Side-chain replacements in a minibinder against a coagulation factor 5/8 type domain

The starting design is a 72-residue minibinder with six strands, set against a coagulation factor 5/8 type domain-containing protein from Actinomycetes. All structures and changes in binding described here come from computation, not measurement.

Target sequence: MDQPIQVNRAGTVVLGLGYATLIPDNGVTALKVADVDGVRLAGFLIDAGPVNSATLLEVGPRGASTDHSANPTTVQDVFVRIGGAGAGKATTSMVINSRHTIVDHTWIWRADHGTGVGWDTNRADYGIVVNGDDVLATGLFVEHFNKYDVQWYGQRGRTIFFQNEKAYDAPNQAAIQNGSVKGYAAYKVGDAVTTHEGWGLGSYCYYNVNPSIVQHHGFSAPNTPGVKFHDLLVVSLGGQGQYERVINETGAPTSGTSTIPSTVVSYP

Starting binder: RIYSNVFDTPYGRIIQIFDDDGKRFLAYYFYDDDDDDYGYLSFRYRDDDDSYFVRLDRYRGRWYLRSLLRFR

Co-folded model of the target and the binder:
């Protein structure tokens, strides 16, 4: 497809039958949703094309401010694949700008195997970016991005179950260096956020190209009473890379070849 | 070896299941109401070159396959 699909009418249903696949050409966005009530996106796959897309899926334009609490837009059983089936690149897979959007049962994946896979081959810096307020994510699976997998800047966000793996194919420590910080968090809550709550979030590393890589933390968030997490964990798979902390400066490191999770039951 | 974490949230119960390979997950929650158990299971696993992403819904005490995605 050489132009974005535009969903401009409230209550529009986009239902993929048999996982219909959207493949953007020439770096276009696959699908854009206007800041309207009650759109239902379900049951389809977005494969990144060989020309980098800045964004694959956009729910609401930047600056979207409409209150959708009575009839929020939903994104359910929608999947992103970057590489693996062929050449694919995308800077950011999904951007949620509309308030009250519900993201449920989504797998946002930079492929770790298959055709067209490599650190700079299927480059994808960011998984999902949430700018809208009051967004709910349930069963959020975001894996293998070159930088942040989740970036959350909206207020009153909630995540109920998050699964992550950091990219396996980082060539060295410098490739994941984030200023003075070793590595990019799997899930970052922005510094201006005052209210956020997460339950059951996990991140795994398997730096099998360079096992000496160290990830400082799996999760990053403002340390304030309104930003809360329940049952966080990080795991080093077979000692292939390590985490020093779970969230910010809190939590025990992973160590040796142990696959026992390092956990933080409650944060702060 | 198989590990699990079980905890309650305001939105239901979460069970995380994982093994020594750390590549298989099972997540679900139940939303209790007056009639029957409602909920879902959402998980991803890998078998050799294939990756699977699965959703089962629970409605009135029965499990229904809602979604099975296979990437090669």
């Amino acid at each position: 497809m050489d132009q974005p699909i535009q969903v401009n009418r409230a209550g529009t249903v986009v239902l993929g039958l048999g996982y219909a696949t959207l493949i953007p050409d020439n770096g276009v966005t696959a699908l854009k949703v206007a800041d309207v009530d009650g759109v239902r996106l379900a049951g389809f796959l977005i494969d990144a094309g060989p020309v980098n897309s800045a964004t694959l899926l956009e729910v609401g334009p930047r600056g979207a401010s409409t209150d959708h609490s009575a009839n929020p837009t939903t994104v359910q059983d929608v999947f992103v694949r970057i590489g693996g089936a062929g050449a694919g690149k995308a800077t950011t897979s999904m951007v949620i700008n509309s308030r009250h959007t519900i993201v449920d049962h989504t797998w946002i994946w930079r492929a770790d195997h298959g055709t067209g896979v490599g650190w700079d081959t299927n480059r994808a810096d960011y998984g999902i970016v949430v700018n809208g307020d009051d967004v709910l994510a349930t069963g959020l699976f975001v894996e293998h991005f070159n930088k942040y997998d989740v970036q959350w800047y909206g207020q009153r966000g909630r995540t109920i179950f998050f699964q992550n793996e950091k990219a396996y194919d980082a060539p060295n420590q410098a490739a994941i260096q984030n200023g003075s910080v070793k590595g990019y968090a799997a899930y970052k809550v922005g510094d201006a956020v005052t209210t956020h709550e997460g339950w059951g979030l996990g991140s795994y590393c398997y730096y099998n190209v360079n096992p000496s890589i160290v990830q400082h933390h799996g999760f990053s968030a403002p340390n304030t009473p309104g930003v809360k997490f329940h049952d966080l964990l990080v795991v080093s798979l077979g000692g292939q890379g390590q985490y020093e902390r779970v969230i910010n400066e809190t939590g025990a490191p992973t160590s040796g070849t142990s696959t026992i999770p390092s956990t933080v039951v409650s944060y702060p | 070896r198989i590990y699990s974490n079980v905890f309650d949230t305001p939105y239901g119960r979460i069970i995380q299941i994982f093994d020594d390979d750390g590549k298989r997950f099972l997540a679900y929650y139940f939303y209790d109401d007056d009639d029957d158990d409602y909920g879902y299971l959402s998980f991803r696993y890998r078998d050799d070159d294939d990756s699977y992403f699965v959703r089962l819904d629970r409605y009135r005490g029965r499990w229904y396959l809602r979604s099975l995605l296979r990437f090669r």

The binder lays its strands across a face of the target made of strands and loops. At one end, binder Phe7, Thr9, Pro10 and Tyr11 gather around target Trp199. In the middle, binder Ile14, Gln16 and Ala27 meet target Phe161, while binder Arg44 forms salt bridges with target Glu143 and Glu165. At the other end, binder Phe53, Leu69 and Phe71 cover a largely aromatic patch that includes target Tyr19, Phe79, Trp107 and Trp109. Each candidate carries one or more binder replacements and is compared with the incumbent, the best design so far.

The L69K variant looks like a better binder than the starting design in the prediction. On binder strand 6, Leu69 rests against target Tyr19 and Phe79, whereas the lysine keeps only Tyr19. Elsewhere, the salt bridge to target Glu165 passes from binder Arg44 to Arg46. Lysine can lay its hydrocarbon stem on a ring and leave its charge in water, which may suit this position, although the contacts do not clearly explain the gain. L69K is carried forward.

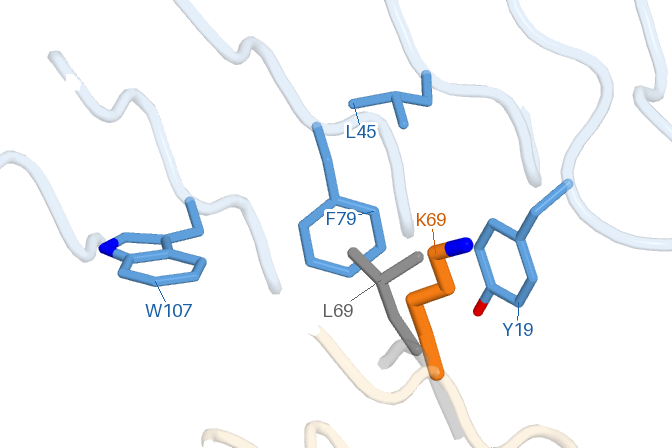
L69K beside target Tyr19, Leu45, Phe79 and Trp107, with the old side chain in gray, the new one in orange and target residues in blue. Only one of the repeated predictions is pictured each time, with dashes for its possible hydrogen bonds; only those that persist from model to model count as bonds in the text.

Predicted binding with S42Q holds about level. On binder strand 4, serine and the longer glutamine both lie against target His105, and the amide finds no new partner. Small gains along strand 6 come with small losses at binder Ile14 and Phe53. The incumbent stays.

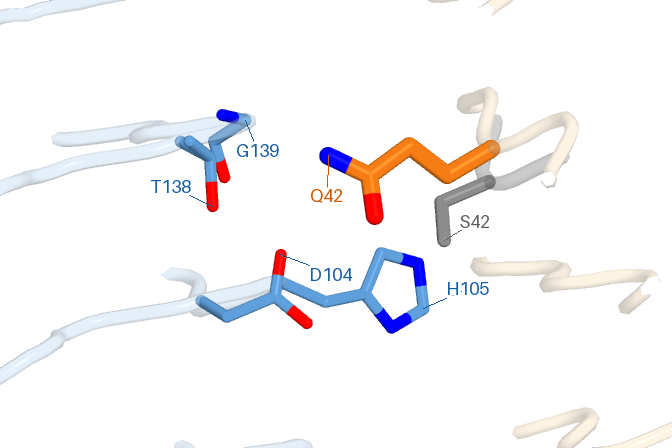
S42Q with target Asp104, His105, Thr138 and Gly139.

The binder is next changed by A27K+R44M, and what follows for predicted binding is severe impairment. In the incumbent, Ala27 on strand 3 only grazes target Phe161, while Arg44 on strand 4 lies on target Phe141 and pairs with Glu143. The candidate cannot be placed reliably on the target, so its contacts are unknown. A long, charged lysine may be hard to fit in place of alanine, and methionine cannot form a salt bridge, but this candidate does not separate the two effects. The pair is dropped.

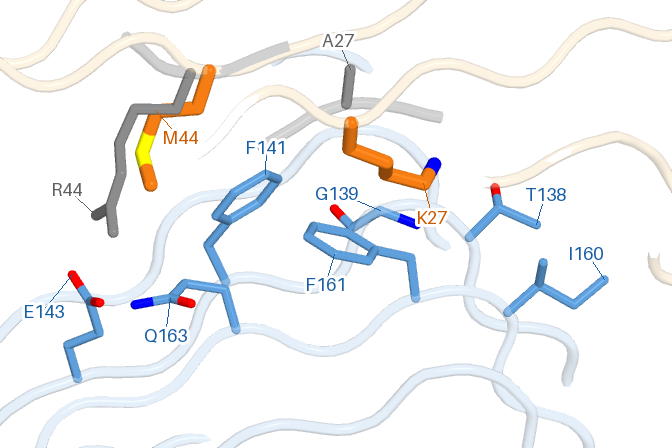
A27K+R44M near target Phe141, Glu143, Ile160 and Phe161.

The R46W+F53N variant should bind the target far less tightly than the incumbent, according to the model. Binder Arg46, on strand 4, has salt bridges to target Asp112 and Glu165 and a hydrogen bond to Tyr168. Binder Phe53, on strand 5, sits among target Phe79, His105, Trp107 and Phe141. Again no trustworthy complex emerges. Removing a positive charge from an acidic site could be costly, as could putting a small polar amide among rings, and either or both may be responsible. Neither is kept.

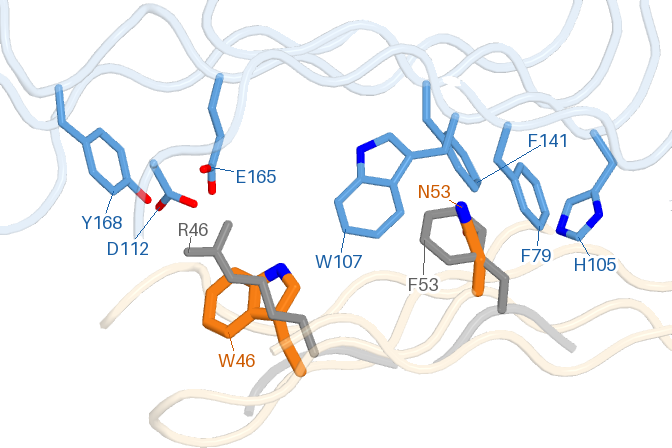
R46W+F53N with target Phe79, Trp107, Asp112, Phe141 and Glu165.

The computed affinity of the G39A variant comes out far behind the incumbent's. Neither glycine nor alanine at this position on binder strand 4 makes lasting contact with the target, and the scattered changes elsewhere, such as binder Arg44 leaving target Phe141, offer no clear explanation. Glycine permits backbone shapes and close packing that even a methyl group can disturb, so the cost may lie within the binder's own fold. Gly39 stays.

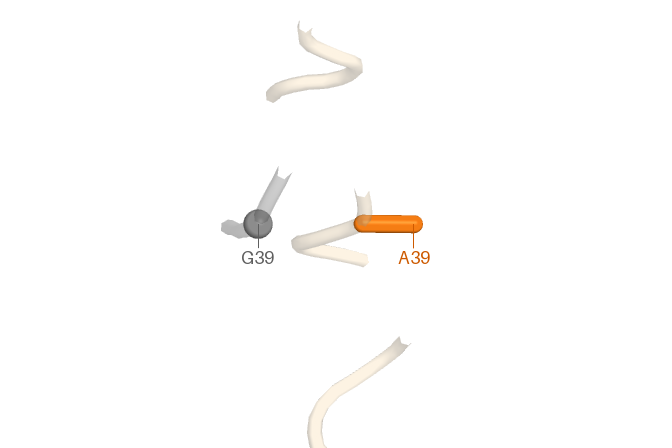
G39A, with no target residue near enough to be drawn.

The Y28F+S42Q variant looks like a much better binder than the incumbent in the prediction. On binder strand 3, Tyr28 touches target Gly139 and Phe161; without the hydroxyl, Phe28 settles against Ile160 and Phe161. Binder Gln42 keeps target His105, and now also reaches Phe161 and hydrogen-bonds to Asp104. Binder Ile14, meanwhile, gives up target Ile160 and Trp199.

S42Q alone made little difference on this same incumbent, so the gain appears to need Y28F, either by itself or in cooperation with the glutamine. A plausible reading is that a plain ring suits the nonpolar Ile160 and Phe161 surface, where a hydroxyl would have to shed its water. Both replacements enter the incumbent.

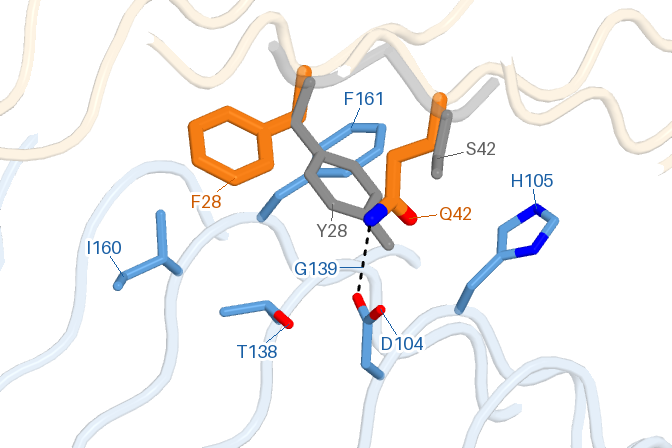
Y28F+S42Q with target Asp104, His105, Gly139, Ile160 and Phe161.

Modelled binding with L26S+D49L worsens sharply. Binder Leu26, on strand 3, fits against target Phe141, Phe161 and Gln163. Binder Asp49, in a loop, lies near the like-charged target Asp112 but also contacts His113, including through a backbone hydrogen bond. The candidate has no dependable placement. Serine would leave much of the leucine's space empty, which might outweigh any relief of charge repulsion in the loop, though the two replacements cannot be judged apart. Both are discarded.

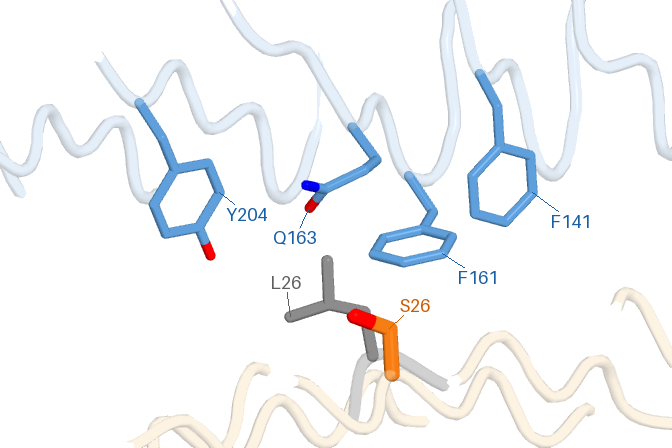
L26S with target Phe141, Phe161, Gln163 and Tyr204.

With the binder changed by S51E, the predicted result is a large impairment. Position 51 on strand 5 touches target Trp107 as either serine or glutamate. Binder Arg72 loses its backbone hydrogen bond to target His113, and binder Phe18 loses target Val235. The likely difficulty is a larger, negatively charged group brought against a tryptophan with no salt bridge to compensate. Ser51 is retained.

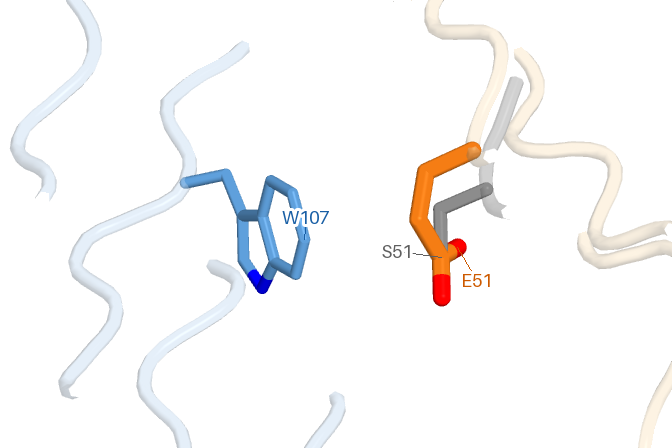
S51E beside target Trp107.

The Q16E+F71L variant is expected to bind much less tightly than the incumbent. Position 16 on binder strand 2 only brushes target Leu233, before and after. On strand 6, Phe71 spans target Leu45, Phe79, Trp107 and Trp109, while leucine reaches just Leu45 and Trp107. Binder Tyr3 also leaves target Thr259 and Ile260. The lost aromatic coverage is the most visible cause, but the new charge at position 16 may contribute. The incumbent is unchanged.

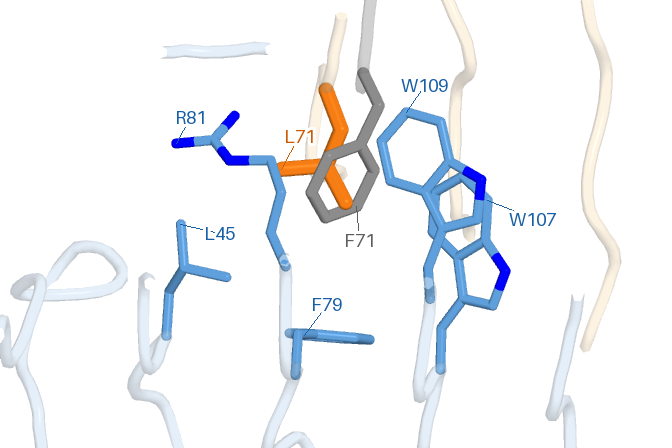
F71L with target Leu45, Phe79, Arg81, Trp107 and Trp109.

Set against the incumbent, the predicted affinity of L26F+F53Y falls well behind. Binder Phe26 keeps target Phe161 and Gln163 but trades Phe141 for Tyr204, which binder Arg24 no longer touches. Binder Tyr53 keeps target Phe79, Trp107 and Phe141 and adds a hydrogen bond to Trp107. That bond is not enough to rescue the pair. Both sites may already be snugly filled, although the loss cannot be assigned to one of them. Leu26 and Phe53 remain.

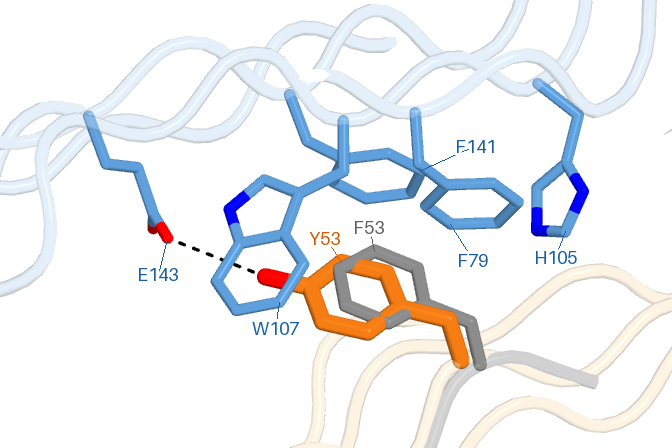
F53Y with target Phe79, His105, Trp107, Phe141 and Glu143.

The I14L variant looks like a far worse binder than the incumbent in the model. On binder strand 2, leucine keeps the isoleucine's contact with target Phe161 and adds Gly200. However, binder Tyr3 loses target Thr259 and Ile260, and binder Phe18 loses target Val235. Isoleucine branches close to the backbone and favors strands, so its isomer may subtly alter how this end of the sheet sits. Ile14 stays.

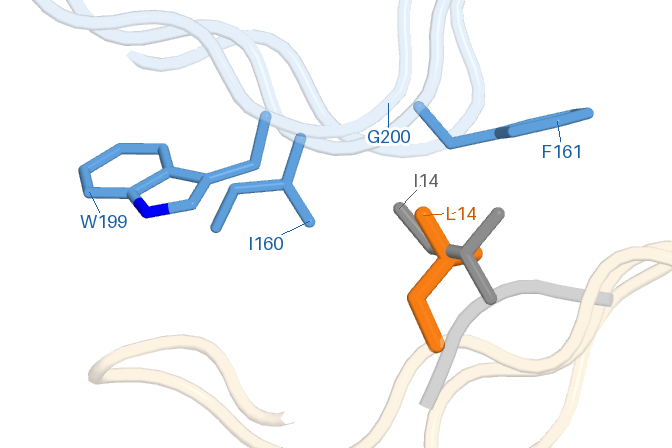
I14L with target Ile160, Phe161, Trp199 and Gly200.

Computed binding with R55Y worsens. Arg55, on binder strand 5, forms a salt bridge with target Asp104. Tyrosine hydrogen-bonds to the same aspartate and packs against it and His105, while binder Gln42 loses target Phe161 and binder Arg44 loses target Glu165. A neutral hydroxyl seems an incomplete substitute for a positive charge here, even with the added packing. The arginine is kept.

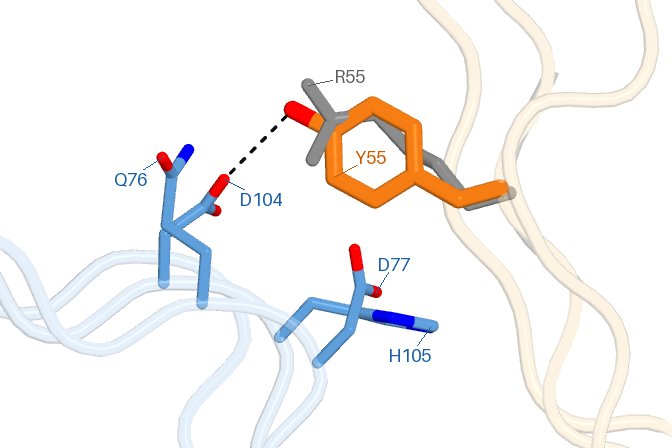
R55Y with target Gln76, Asp77, Asp104 and His105.

The binder is changed by L68W, with essentially no net effect on predicted binding. On strand 6, both leucine and tryptophan make only glancing contact with target Tyr19. The larger ring appears to find no additional target surface, and it is not adopted.

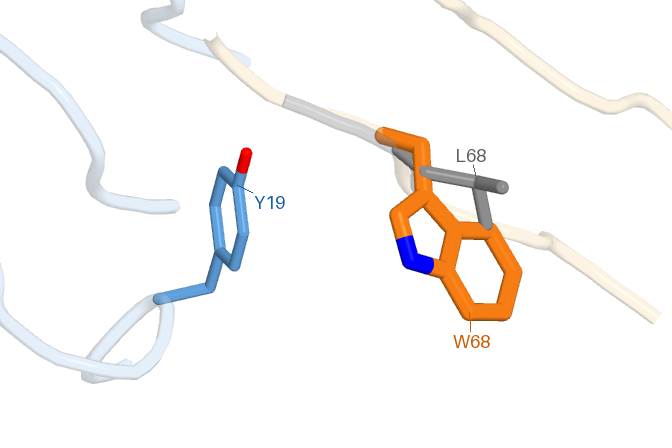
L68W beside target Tyr19.

The Y3W variant should bind about as well as the incumbent, by prediction. On binder strand 1, Tyr3 rests on target Thr259 and Ile260, whereas tryptophan rests on Leu233 and Pro261. One patch of packing seems to be exchanged for another of similar worth. Tyr3 stays.

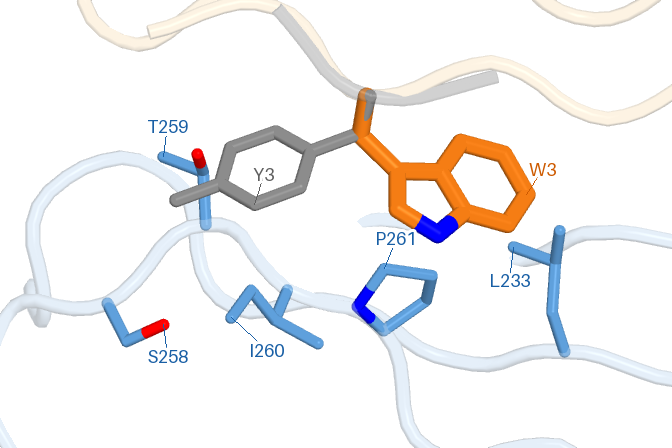
Y3W with target Leu233, Thr259, Ile260 and Pro261.

The modelled affinity of the R72N variant comes out about even with the incumbent's. The binder's terminal Arg72 hydrogen-bonds to target His113 through the backbone, and asparagine is left only just in reach of that histidine. This peripheral contact appears to matter little, and the incumbent stands.

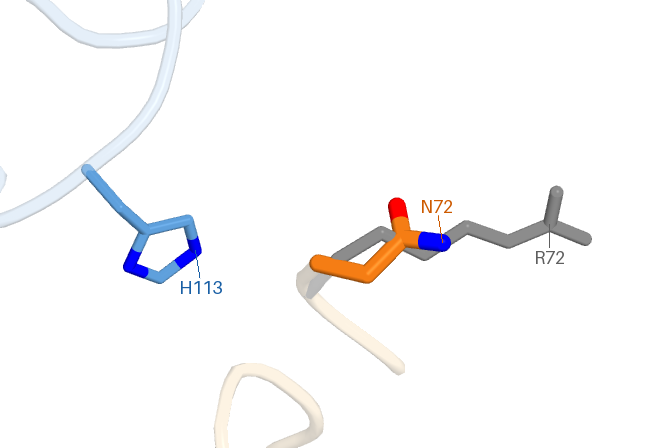
R72N beside target His113.

The R44M variant looks like a better binder than the incumbent in the prediction. On strand 4, methionine keeps the packing on target Phe141 and gives up the salt bridges to Glu143 and Glu165. Binder Arg46 takes over Glu143 while releasing target Asp112, and binder Arg66 gains a salt bridge to target Asp104. A nonpolar side chain may suit the Phe141 ring better, provided a neighbor serves the glutamates. This result also points to A27K as the likelier problem in A27K+R44M, although that pair was tried on an earlier incumbent. R44M is carried forward.

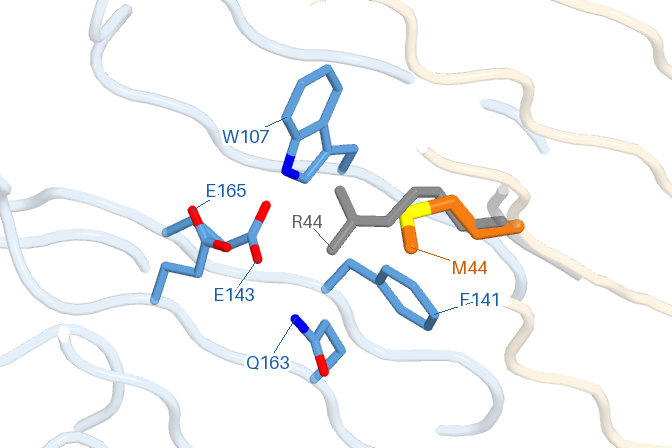
R44M with target Trp107, Phe141, Glu143, Gln163 and Glu165.

The best design overall carries Y28F+S42Q+R44M+L69K. It is predicted to bind far better than the starting design, and its interface is modelled with confidence.

Final binder: RIYSNVFDTPYGRIIQIFDDDGKRFLAFYFYDDDDDDYGYLQFMYRDDDDSYFVRLDRYRGRWYLRSLKRFR

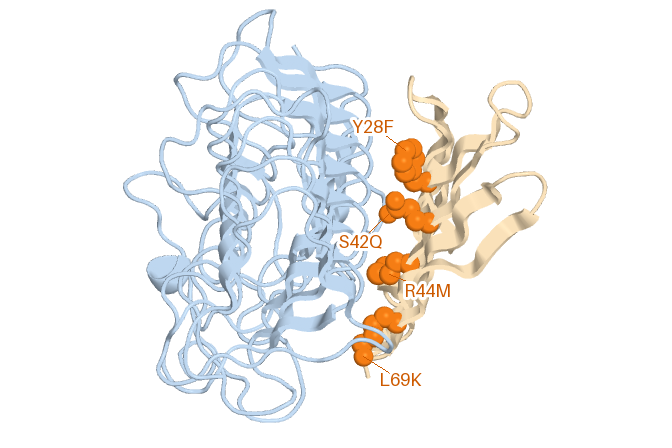
The whole final complex, with the target in pale blue, the binder in pale orange and the side chains that differ from the start as orange spheres.

For this target, the predictions favor a closely fitted nonpolar center flanked by polar and positive side chains. Binder Ile14, Leu26, Phe28 and Met44 cover target Phe141, Ile160 and Phe161 between them. Binder Phe53 and Phe71 supply plain aromatic rings for the patch around target Phe79, Trp107 and Trp109, with a small, neutral Ser51 alongside and Lys69 reaching target Tyr19. The target's acidic residues are met by arginines: binder Arg46 for Glu143 and Glu165, and binder Arg55 and Arg66 for Asp104, which also accepts a hydrogen bond from binder Gln42. Binder residues around target Trp199, and Phe18 near target Leu233, hold the far end in the model, though they were never varied.

The predictions disfavor glutamate at binder position 51, tyrosine in place of Arg55, and even the modest changes I14L and G39A. Lysine at 27 and resizing the side chains at 26, 53 or 71 also look risky, with the caveat that these were tried only in pairs. Binder positions 3, 68 and 72 tolerate the replacements tried but show no predicted gain from them.